Antibody replacements at the surface of a DUF2218 protein

The antibody covers a patch of two helices and the neighboring loops and strands on the DUF2218 domain-containing protein of Marinagarivorans algicola. The surface mixes hydrophobic side chains with histidines and charged groups.

Target sequence: MMNYQKINQATAYVSSEKSGFLMAKLSRHFSHKIDVQYTEKATVMTFSIGVCKIFIEKNLLRIECASPSVDELKELMDVIKSHFDRFASKEGVTVTWS

Starting antibody Fv: VH: EVQLQQSGPELVKPGASVKMSCKASGYISKKDYIHWVKQKPGQGLEWIGYIKLYTGDTKYNEKFKGKATLTSDKSSSTAYMELSSLTSEDSAVYYCARLWFTFYWGQGTLVTVSA VL: DIVMTQSPATLSVTPGDRVSLSCRASQSIDIDLHWYRQKSHESPRLLIKYISTLMSGIPSRFSGSGSGSDFTLSINSVEPEDVGVYYCQNDYYVPITFGSGTKLEIK

Structure prediction before any mutation:
């Protein structure tokens, strides 16, 4: 049994009064490049380099990334953080990975 | 680590066709796109189109429709581009690349069209 | 199609100079702006992705900035190894488009 799947995961928690808007904007932004399964409370974005899931409870976003390799995980985390942080720049909210 | 290995240089006559290959090695996702880019000597970069490696789905820059044909062989993780009815305007280096999210470029295939 | 306009076309500088390369998109492309340097007879090399994220192994003298449709690549102290052609690239929609390039030369 291999444990590299646990090593190839990352999670962030973000508080935002615009959580629904940010999740929707992020999802729409990628929708022409990837498969996006979107609902009001969750999105699953399937990238070539891994999967990003976002879950909303009230004003809290839980952002989860998982990838087949460490290098791909790092790239996916960079993609998500760079887009999220820019979309949320007026609010001053950023992604910090746990 | 993913690498893109392209076929070697081609010297071809006007009016002929040429088919070049781009083999992806390392981890390959079923969602991968292989993009193709043209660069004439001393000039900039032009996007030709992409192929989704596992489904064969393509999208072309309108400028290259009728000139370029993209195909793939998912069993060997190889994408192909065929250029038809070659003229001197087709003399260029042709790159394959994974541009969305990963930014890997092949080494390029030089095509020289000469009488 | 999204047109990417780069300026200047050529930049002749002395080592140690601070330089800025401009790239303008014909419409907003959010953060989907990337910078490459291409040296003679080589494939393009990604320097900066998503406006400002510096790639591993690229010297910290390189930086990117901008938003929406106006973008800048900066080198705060040019070195001789920085010679090459710099391209901006958008991948917001297809067709993917590149700027015409800025050639950086040493005087």
């Amino acid at each position: 049994m291999m444990n590299y799947q646990k090593i190839n995961q990352a999670t962030a928690y973000v508080s935002s009064e615009k959580s629904g808007f940010l999740m929707a904007k992020l999802s729409r932004h990628f929708s022409h490049k990837i498969d996006v399964q979107y609902t009001e409370k969750a999105t699953v974005m399937t990238f070539s380099i891994g999967v990003c899931k976002i879950f909303i409870e009230k004003n809290l976003l839980r952002i989860e990334c998982a990838s087949p390799s460490v290098d791909e995980l790092k790239e996916l985390m960079d993609v998500i953080k760079s887009h999220f942080d820019r979309f949320a720049s007026k609010e001053g909210v950023t992604v910090t990975w746990s | 680590e993913v690498q893109l290995q392209q076929s070697g240089p081609e010297l071809v006559k006007p009016g002929a066709s040429v088919k070049m290959s781009c083999k992806a090695s390392g981890y390959i996702s079923k969602k991968d796109y292989i993009h193709w880019v043209k660069q004439k000597p001393g000039q900039g970069l032009e996007w030709i189109g992409y192929i989704k490696l596992y489904t064969g789905d393509t999208k072309y820059n309108e400028k290259f429709k009728g000139k370029a044909t993209l195909t793939s062989d998912k069993s060997s993780s190889t994408a192909y581009m065929e250029l038809s009815s070659l003229t001197s305007e087709d003399s260029a280096v042709y790159y394959c690349a994974r541009l969305w999210f990963t930014f890997y470029w092949g080494q390029g295939t030089l095509v020289t069209v000469s009488a | 199609d999204i047109v990417m306009t780069q300026s200047p076309a050529t930049l002749s500088v002395t080592p140690g100079d601070r330089v800025s390369l401009s790239c303008r998109a014909s419409q907003s492309i959010d953060i989907d702006l990337h910078w490459y340097r291409q040296k003679s007879h080589e494939s393009p090399r990604l320097l900066i992705k998503y406006i400002s994220t510096l790639m591993s192994g690229i010297p910290s003298r390189f930086s990117g900035s901008g938003s929406g449709s106006d973008f800048t690549l900066s080198i705060n102290s040019v070195e001789p190894e920085d010679v090459g052609v710099y391209y901006c690239q958008n991948d917001y929609y297809v067709p993917i488009t590149f700027g015409s390039g800025t050639k950086l030369e040493i005087k």

Every structure here is a computed prediction, and every outcome comes from scoring its interface rather than from measurement. Antibody residues are marked HC (heavy chain) or LC (light chain) and numbered sequentially along each chain; unmarked residues belong to the target. Each candidate is built on and compared with the incumbent, the best design so far.

1. What do HC K31Y and LC Y93K do to the starting design? The candidate is superior by the score and becomes the incumbent. In CDR-H1, the lysine lay against T46 and S48, while the tyrosine rests on T46. LC 93 only grazes H32 before and after. An aromatic ring may suit the strand surface, but the two replacements share the credit.

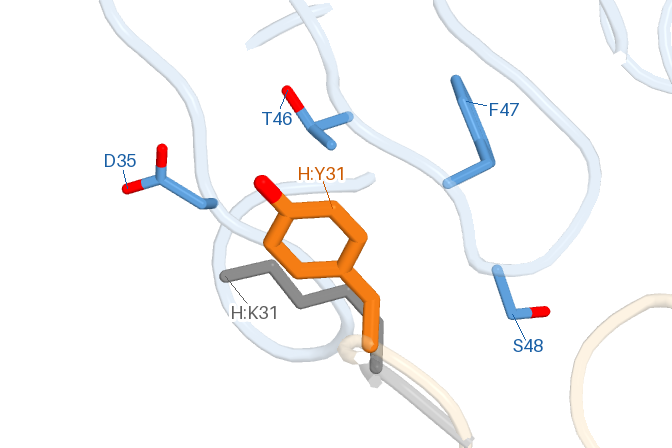
HC K31Y beside D35, T46, F47 and S48, with the old side chain gray, the new one orange and target residues blue. The close-ups each come from a single predicted structure, whose polar contacts are dashed; the text goes by what most predictions agree on, which may be fewer bonds.

2. How does LC Y50F fare with LC Y92M? The score is about level, so the incumbent stays. Phenylalanine at LC 50 covers V79 and H83 as tyrosine did, suggesting that the hydroxyl is dispensable. Methionine at LC 92 gives up packing on H29 but keeps the backbone hydrogen bond to H32.

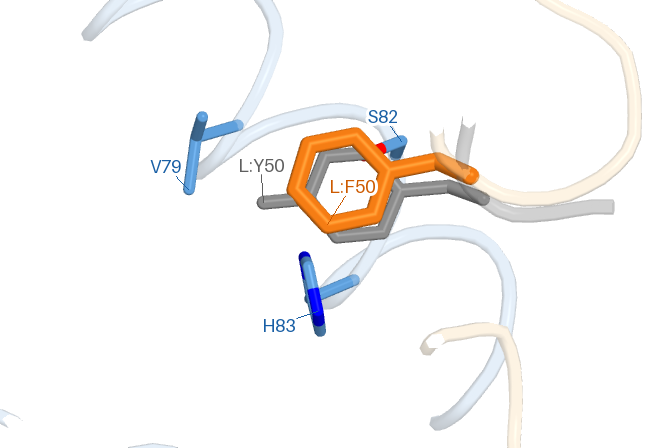
LC Y50F near V79, S82 and H83.

3. What comes of HC F103Y alone? It is superior by the score and is carried forward. Either ring in this CDR-H3 position only brushes E75, so direct contact does not explain the gain. Elsewhere, HC K52 gains a salt bridge with D35, and LC D91 gains a backbone hydrogen bond to H32 and packing on K33, while LC D32 loses its salt bridge with K33. The benefit may be indirect.

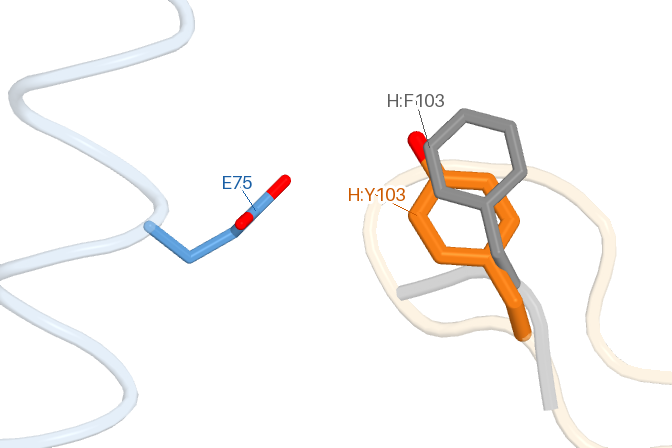
HC F103Y beside E75.

4. What follows from HC S29G, HC F101Y and LC I31M? By the score, the trio is inferior. Glycine loses the serine's packing and hydrogen bond to the S48 backbone. HC F101 sits among F30, K33, I34, F47, I49 and V79; tyrosine brings a hydroxyl into this largely hydrophobic pocket and loses I34. Methionine at LC 31 lets go of S82. Any of these losses could contribute.

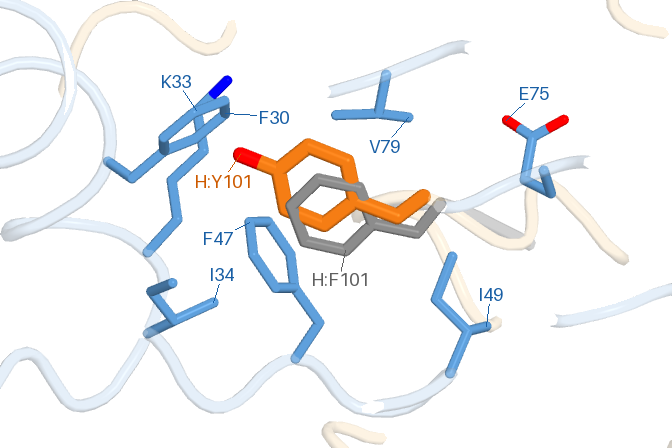
HC F101Y among F30, K33, I34, F47, I49, E75 and V79.

5. What happens with LC D32N in CDR-L1? The score rates it inferior. Aspartate hydrogen-bonds to both H29 and H83, whereas asparagine holds only H29. New contacts elsewhere, including a hydrogen bond from HC Y103 to E75, do not compensate. A carboxylate probably suits this spot between two histidines and near K33 better than a neutral amide.

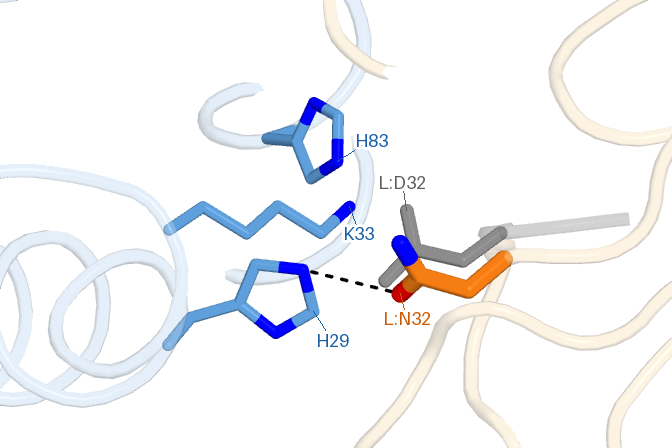
LC D32N with H29, K33 and H83.

6. How do HC Y33R, HC F101E and LC D30T fare together? They are far inferior by the score, and no reliable binding pose emerges. Previously, HC Y33 held K33, HC F101 filled the hydrophobic pocket and LC D30 lay against H29. Burying a charge at HC 101 is a plausible cause, though it is not tested alone.

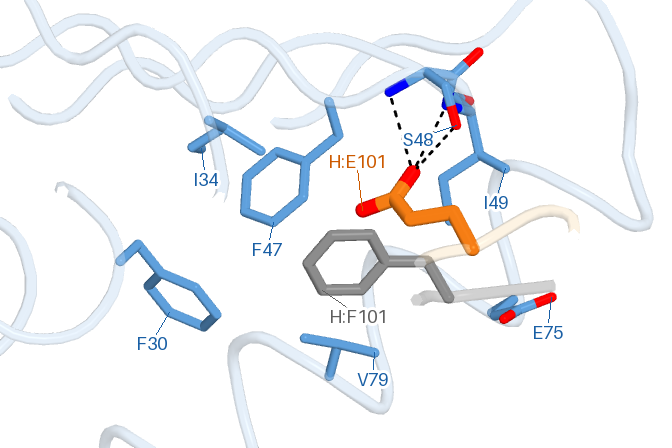
HC F101E with F30, I34, F47, S48, I49, E75 and V79.

7. What if HC Y27A accompanies LC D32N? This pairing is inferior by the score. Alanine loses the tyrosine's contact with P68, and asparagine again drops the bond to H83. Since LC D32N is unfavorable alone, little can be concluded about HC 27.

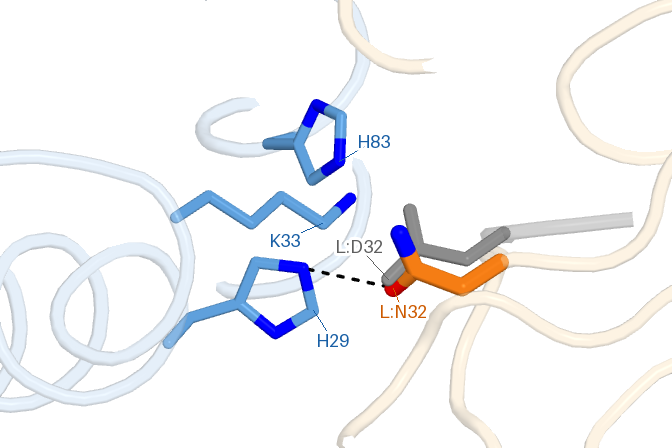
LC D32N beside H29, K33 and H83.

8. What is the effect of LC I31A with LC Y50S? The result is inferior by the score. Isoleucine spanned S82, H83 and R86, but alanine reaches only R86. Serine keeps none of the tyrosine's hold on V79 and H83. The small side chains probably leave too much of this helix uncovered.

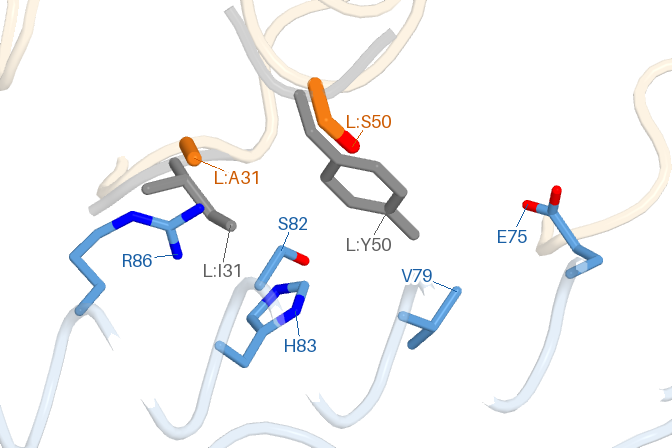
LC I31A and LC Y50S facing E75, V79, S82, H83 and R86.

9. Where do HC W100E, HC Y103H and LC K49R leave the design? It is far inferior by the score, and the model cannot place it confidently. In the incumbent, HC W100 lies against K33, HC Y103 skims E75 and the framework residue LC K49 forms a salt bridge with E75. Without a dependable pose, the contacts cannot show which replacement is responsible.

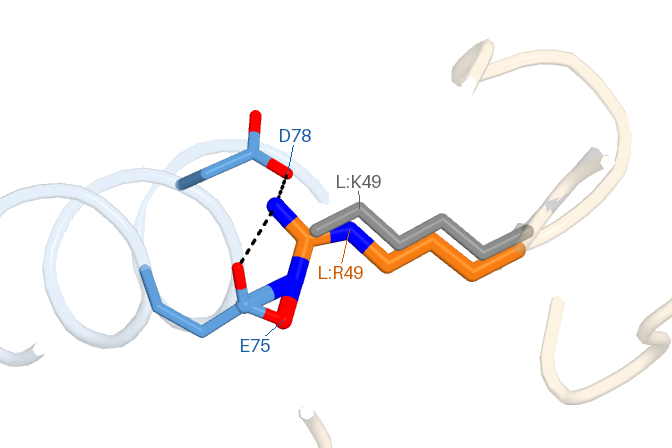
LC K49R near E75 and D78.

10. What do LC D32E and LC M55V bring? The score finds this candidate superior, making it the incumbent. Glutamate keeps the hydrogen bonds to H29 and H83, packs against both and forms a salt bridge with K33. Its extra methylene seems to let one carboxylate reach all three. LC 55 has no lasting target contact either way, so the glutamate is the likelier, though unproven, cause.

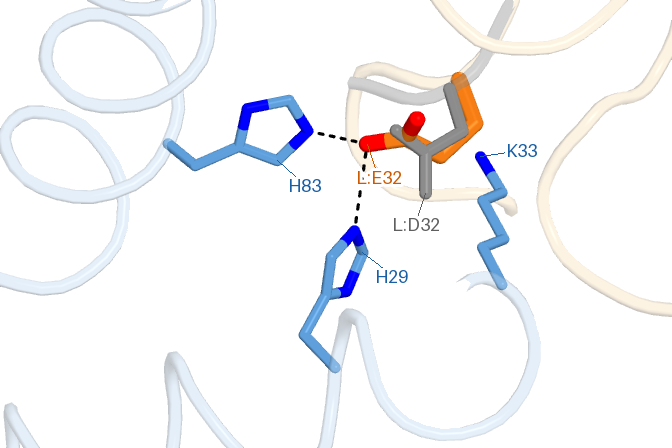
LC D32E with H29, K33 and H83.

11. How does HC I28T do alongside LC T53S? The score is essentially unchanged, and neither is adopted. Neither position keeps a contact with the target before or after, which fits the outcome. HC D32 slips off S48 at no evident cost.

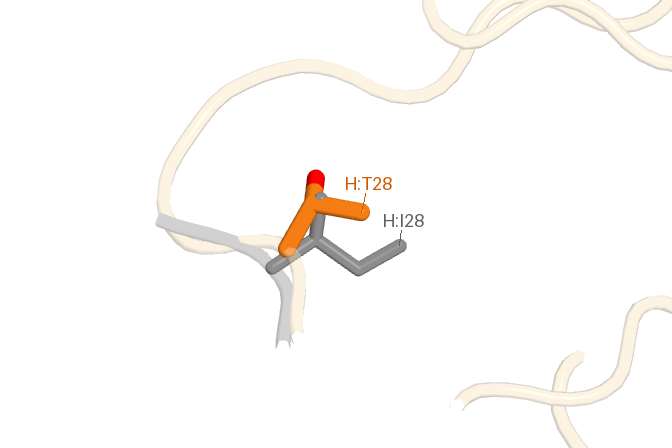
HC I28T, with no target residue close enough to be drawn.

12. What results from LC Y50L and LC Y92F? The pair proves inferior by the score. Leucine only grazes V79, S82 and H83, where tyrosine packed on V79 and H83. Phenylalanine at LC 92 preserves the contacts with H29 and H32. Since LC Y50F was tolerated, the likely problem is the loss of a broad, flat ring at LC 50.

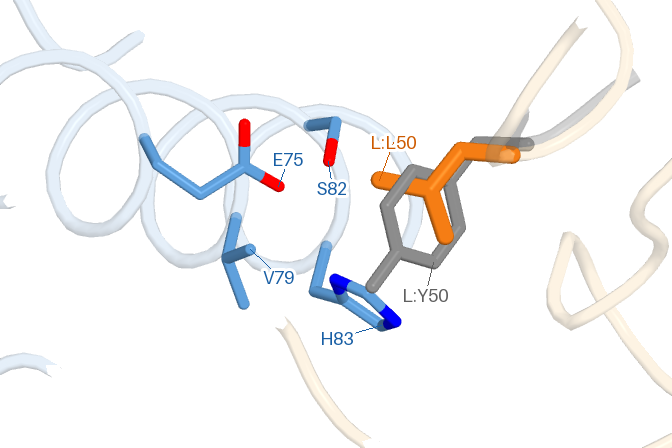
LC Y50L facing E75, V79, S82 and H83.

13. What does HC Y33E do by itself? By the score, it is inferior. Tyrosine lies against K33 and hydrogen-bonds to its backbone, while glutamate makes no persistent contact. HC S29 also loses its packing on S48. An acid near a lysine might look attractive, but this position seems to need the tyrosine's shape and hydrogen bond.

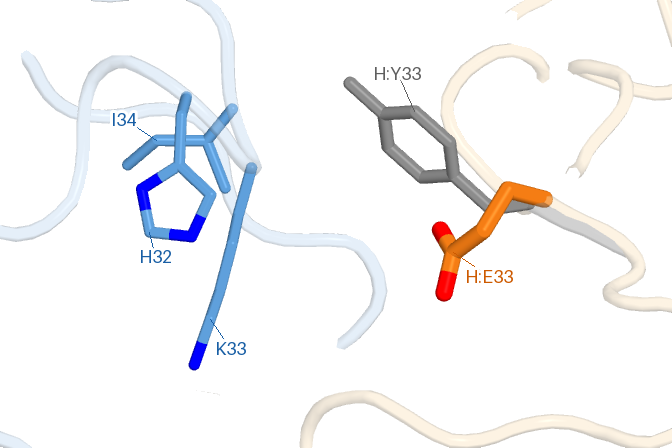
HC Y33E near H32, K33 and I34.

14. How do HC D57N, HC W100F and LC I51V compare with the incumbent? They are superior by the score, and all three are kept. Phenylalanine packs on K33 as tryptophan did, and the other two positions stay clear of the target. LC I31 even loses S82. The smaller ring may fit more easily, but the contacts do not explain the gain.

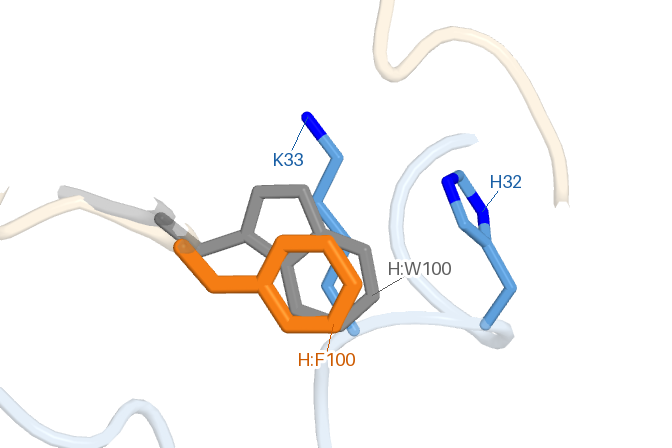
HC W100F beside H32 and K33.

15. What happens with HC Y31K and HC F100W? Restoring these starting residues is inferior by the score. Lysine gains a salt bridge with D35 and touches T46 and S48, but loses the tyrosine's contact with M2. Tryptophan still meets K33, while LC D91 loses its backbone bond to H32 and its packing on K33. This supports the incumbent's pair without separating their effects.

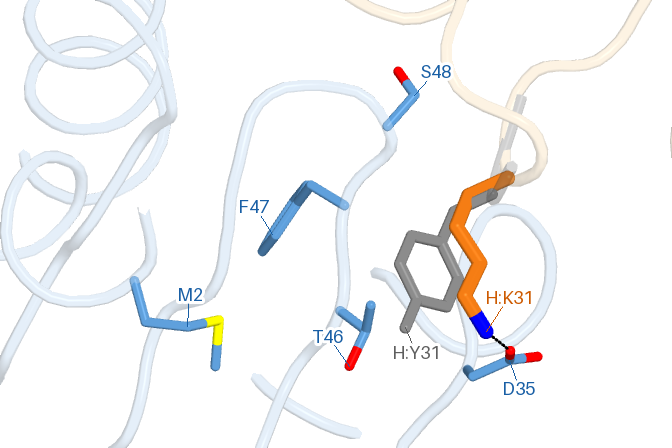
HC Y31K among M2, D35, T46, F47 and S48.

16. What is the outcome of HC Y33D with LC D30K? The score marks it as far inferior. Aspartate scarcely reaches K33, which tyrosine held closely. Lysine at LC 30 loses the salt bridge with R86 and may be repelled by that arginine. The bridge from HC K52 to D35 also disappears, so the damage extends across both chains.

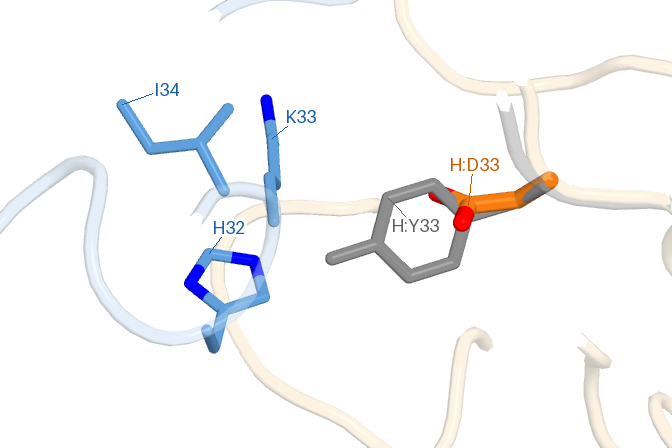
HC Y33D near H32, K33 and I34.

17. How do LC E32Q and LC Y92H fare? This candidate is inferior by the score. Glutamine hydrogen-bonds to H29, K33 and H83, but lacks the salt bridge and the packing on H83. Histidine keeps the backbone bond to H32 and loses H29. LC Y92M lost that same contact without evident harm, which points tentatively to the missing charge at LC 32.

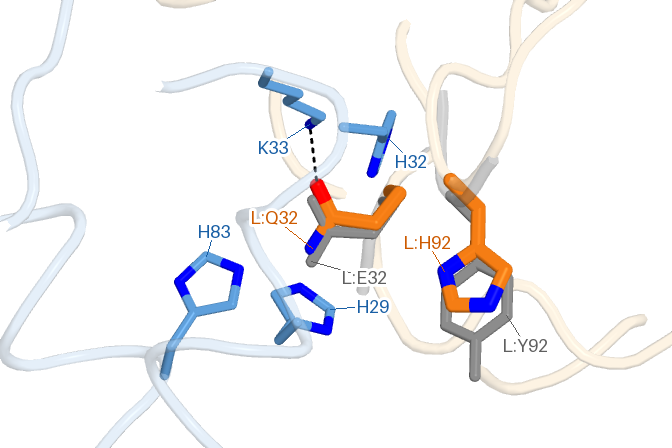
LC E32Q and LC Y92H with H29, H32, K33 and H83.

The best design is candidate 14, far superior to the start by the score and with a confidently predicted interface. It carries HC K31Y, D57N, W100F and F103Y, along with LC D32E, I51V, M55V and Y93K.

Final antibody Fv: VH: EVQLQQSGPELVKPGASVKMSCKASGYISKYDYIHWVKQKPGQGLEWIGYIKLYTGNTKYNEKFKGKATLTSDKSSSTAYMELSSLTSEDSAVYYCARLFFTYYWGQGTLVTVSA VL: DIVMTQSPATLSVTPGDRVSLSCRASQSIDIELHWYRQKSHESPRLLIKYVSTLVSGIPSRFSGSGSGSDFTLSINSVEPEDVGVYYCQNDYKVPITFGSGTKLEIK

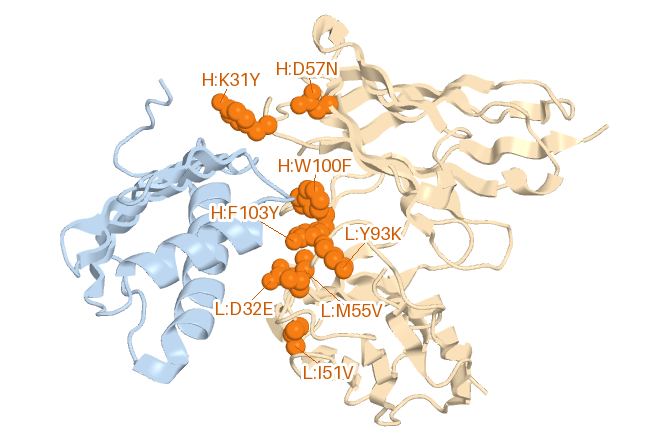
The final complex, with the target pale blue, the antibody pale orange and side chains that differ from the start as orange spheres.

What, then, does this target want? The predictions favor surrounding K33 with rings and acids: HC Y33 and HC F100 pack against it, while LC E32 and LC D91 pair with its charge. The glutamate at LC 32 also links H29 and H83. Phenylalanine at HC 101 fills the hydrophobic pocket, and an aromatic ring at LC 50 and isoleucine at LC 31 cover the helix bearing V79, H83 and R86. Around the edge, the favored design places HC Y31 on M2 and T46 and HC S29 on S48, with salt bridges from LC D30 to R86, LC K49 to E75 and HC K52 to D35. Tyrosine is preferred to phenylalanine at HC 103, despite little direct contact.

The clearest things to avoid, according to the predictions, are an acid at HC 33 and a neutral amide at LC 32. Evidence from combined replacements also argues against polar or charged groups at HC 101, an acid at HC 100, a positive charge at LC 30 and small side chains at LC 31 and LC 50.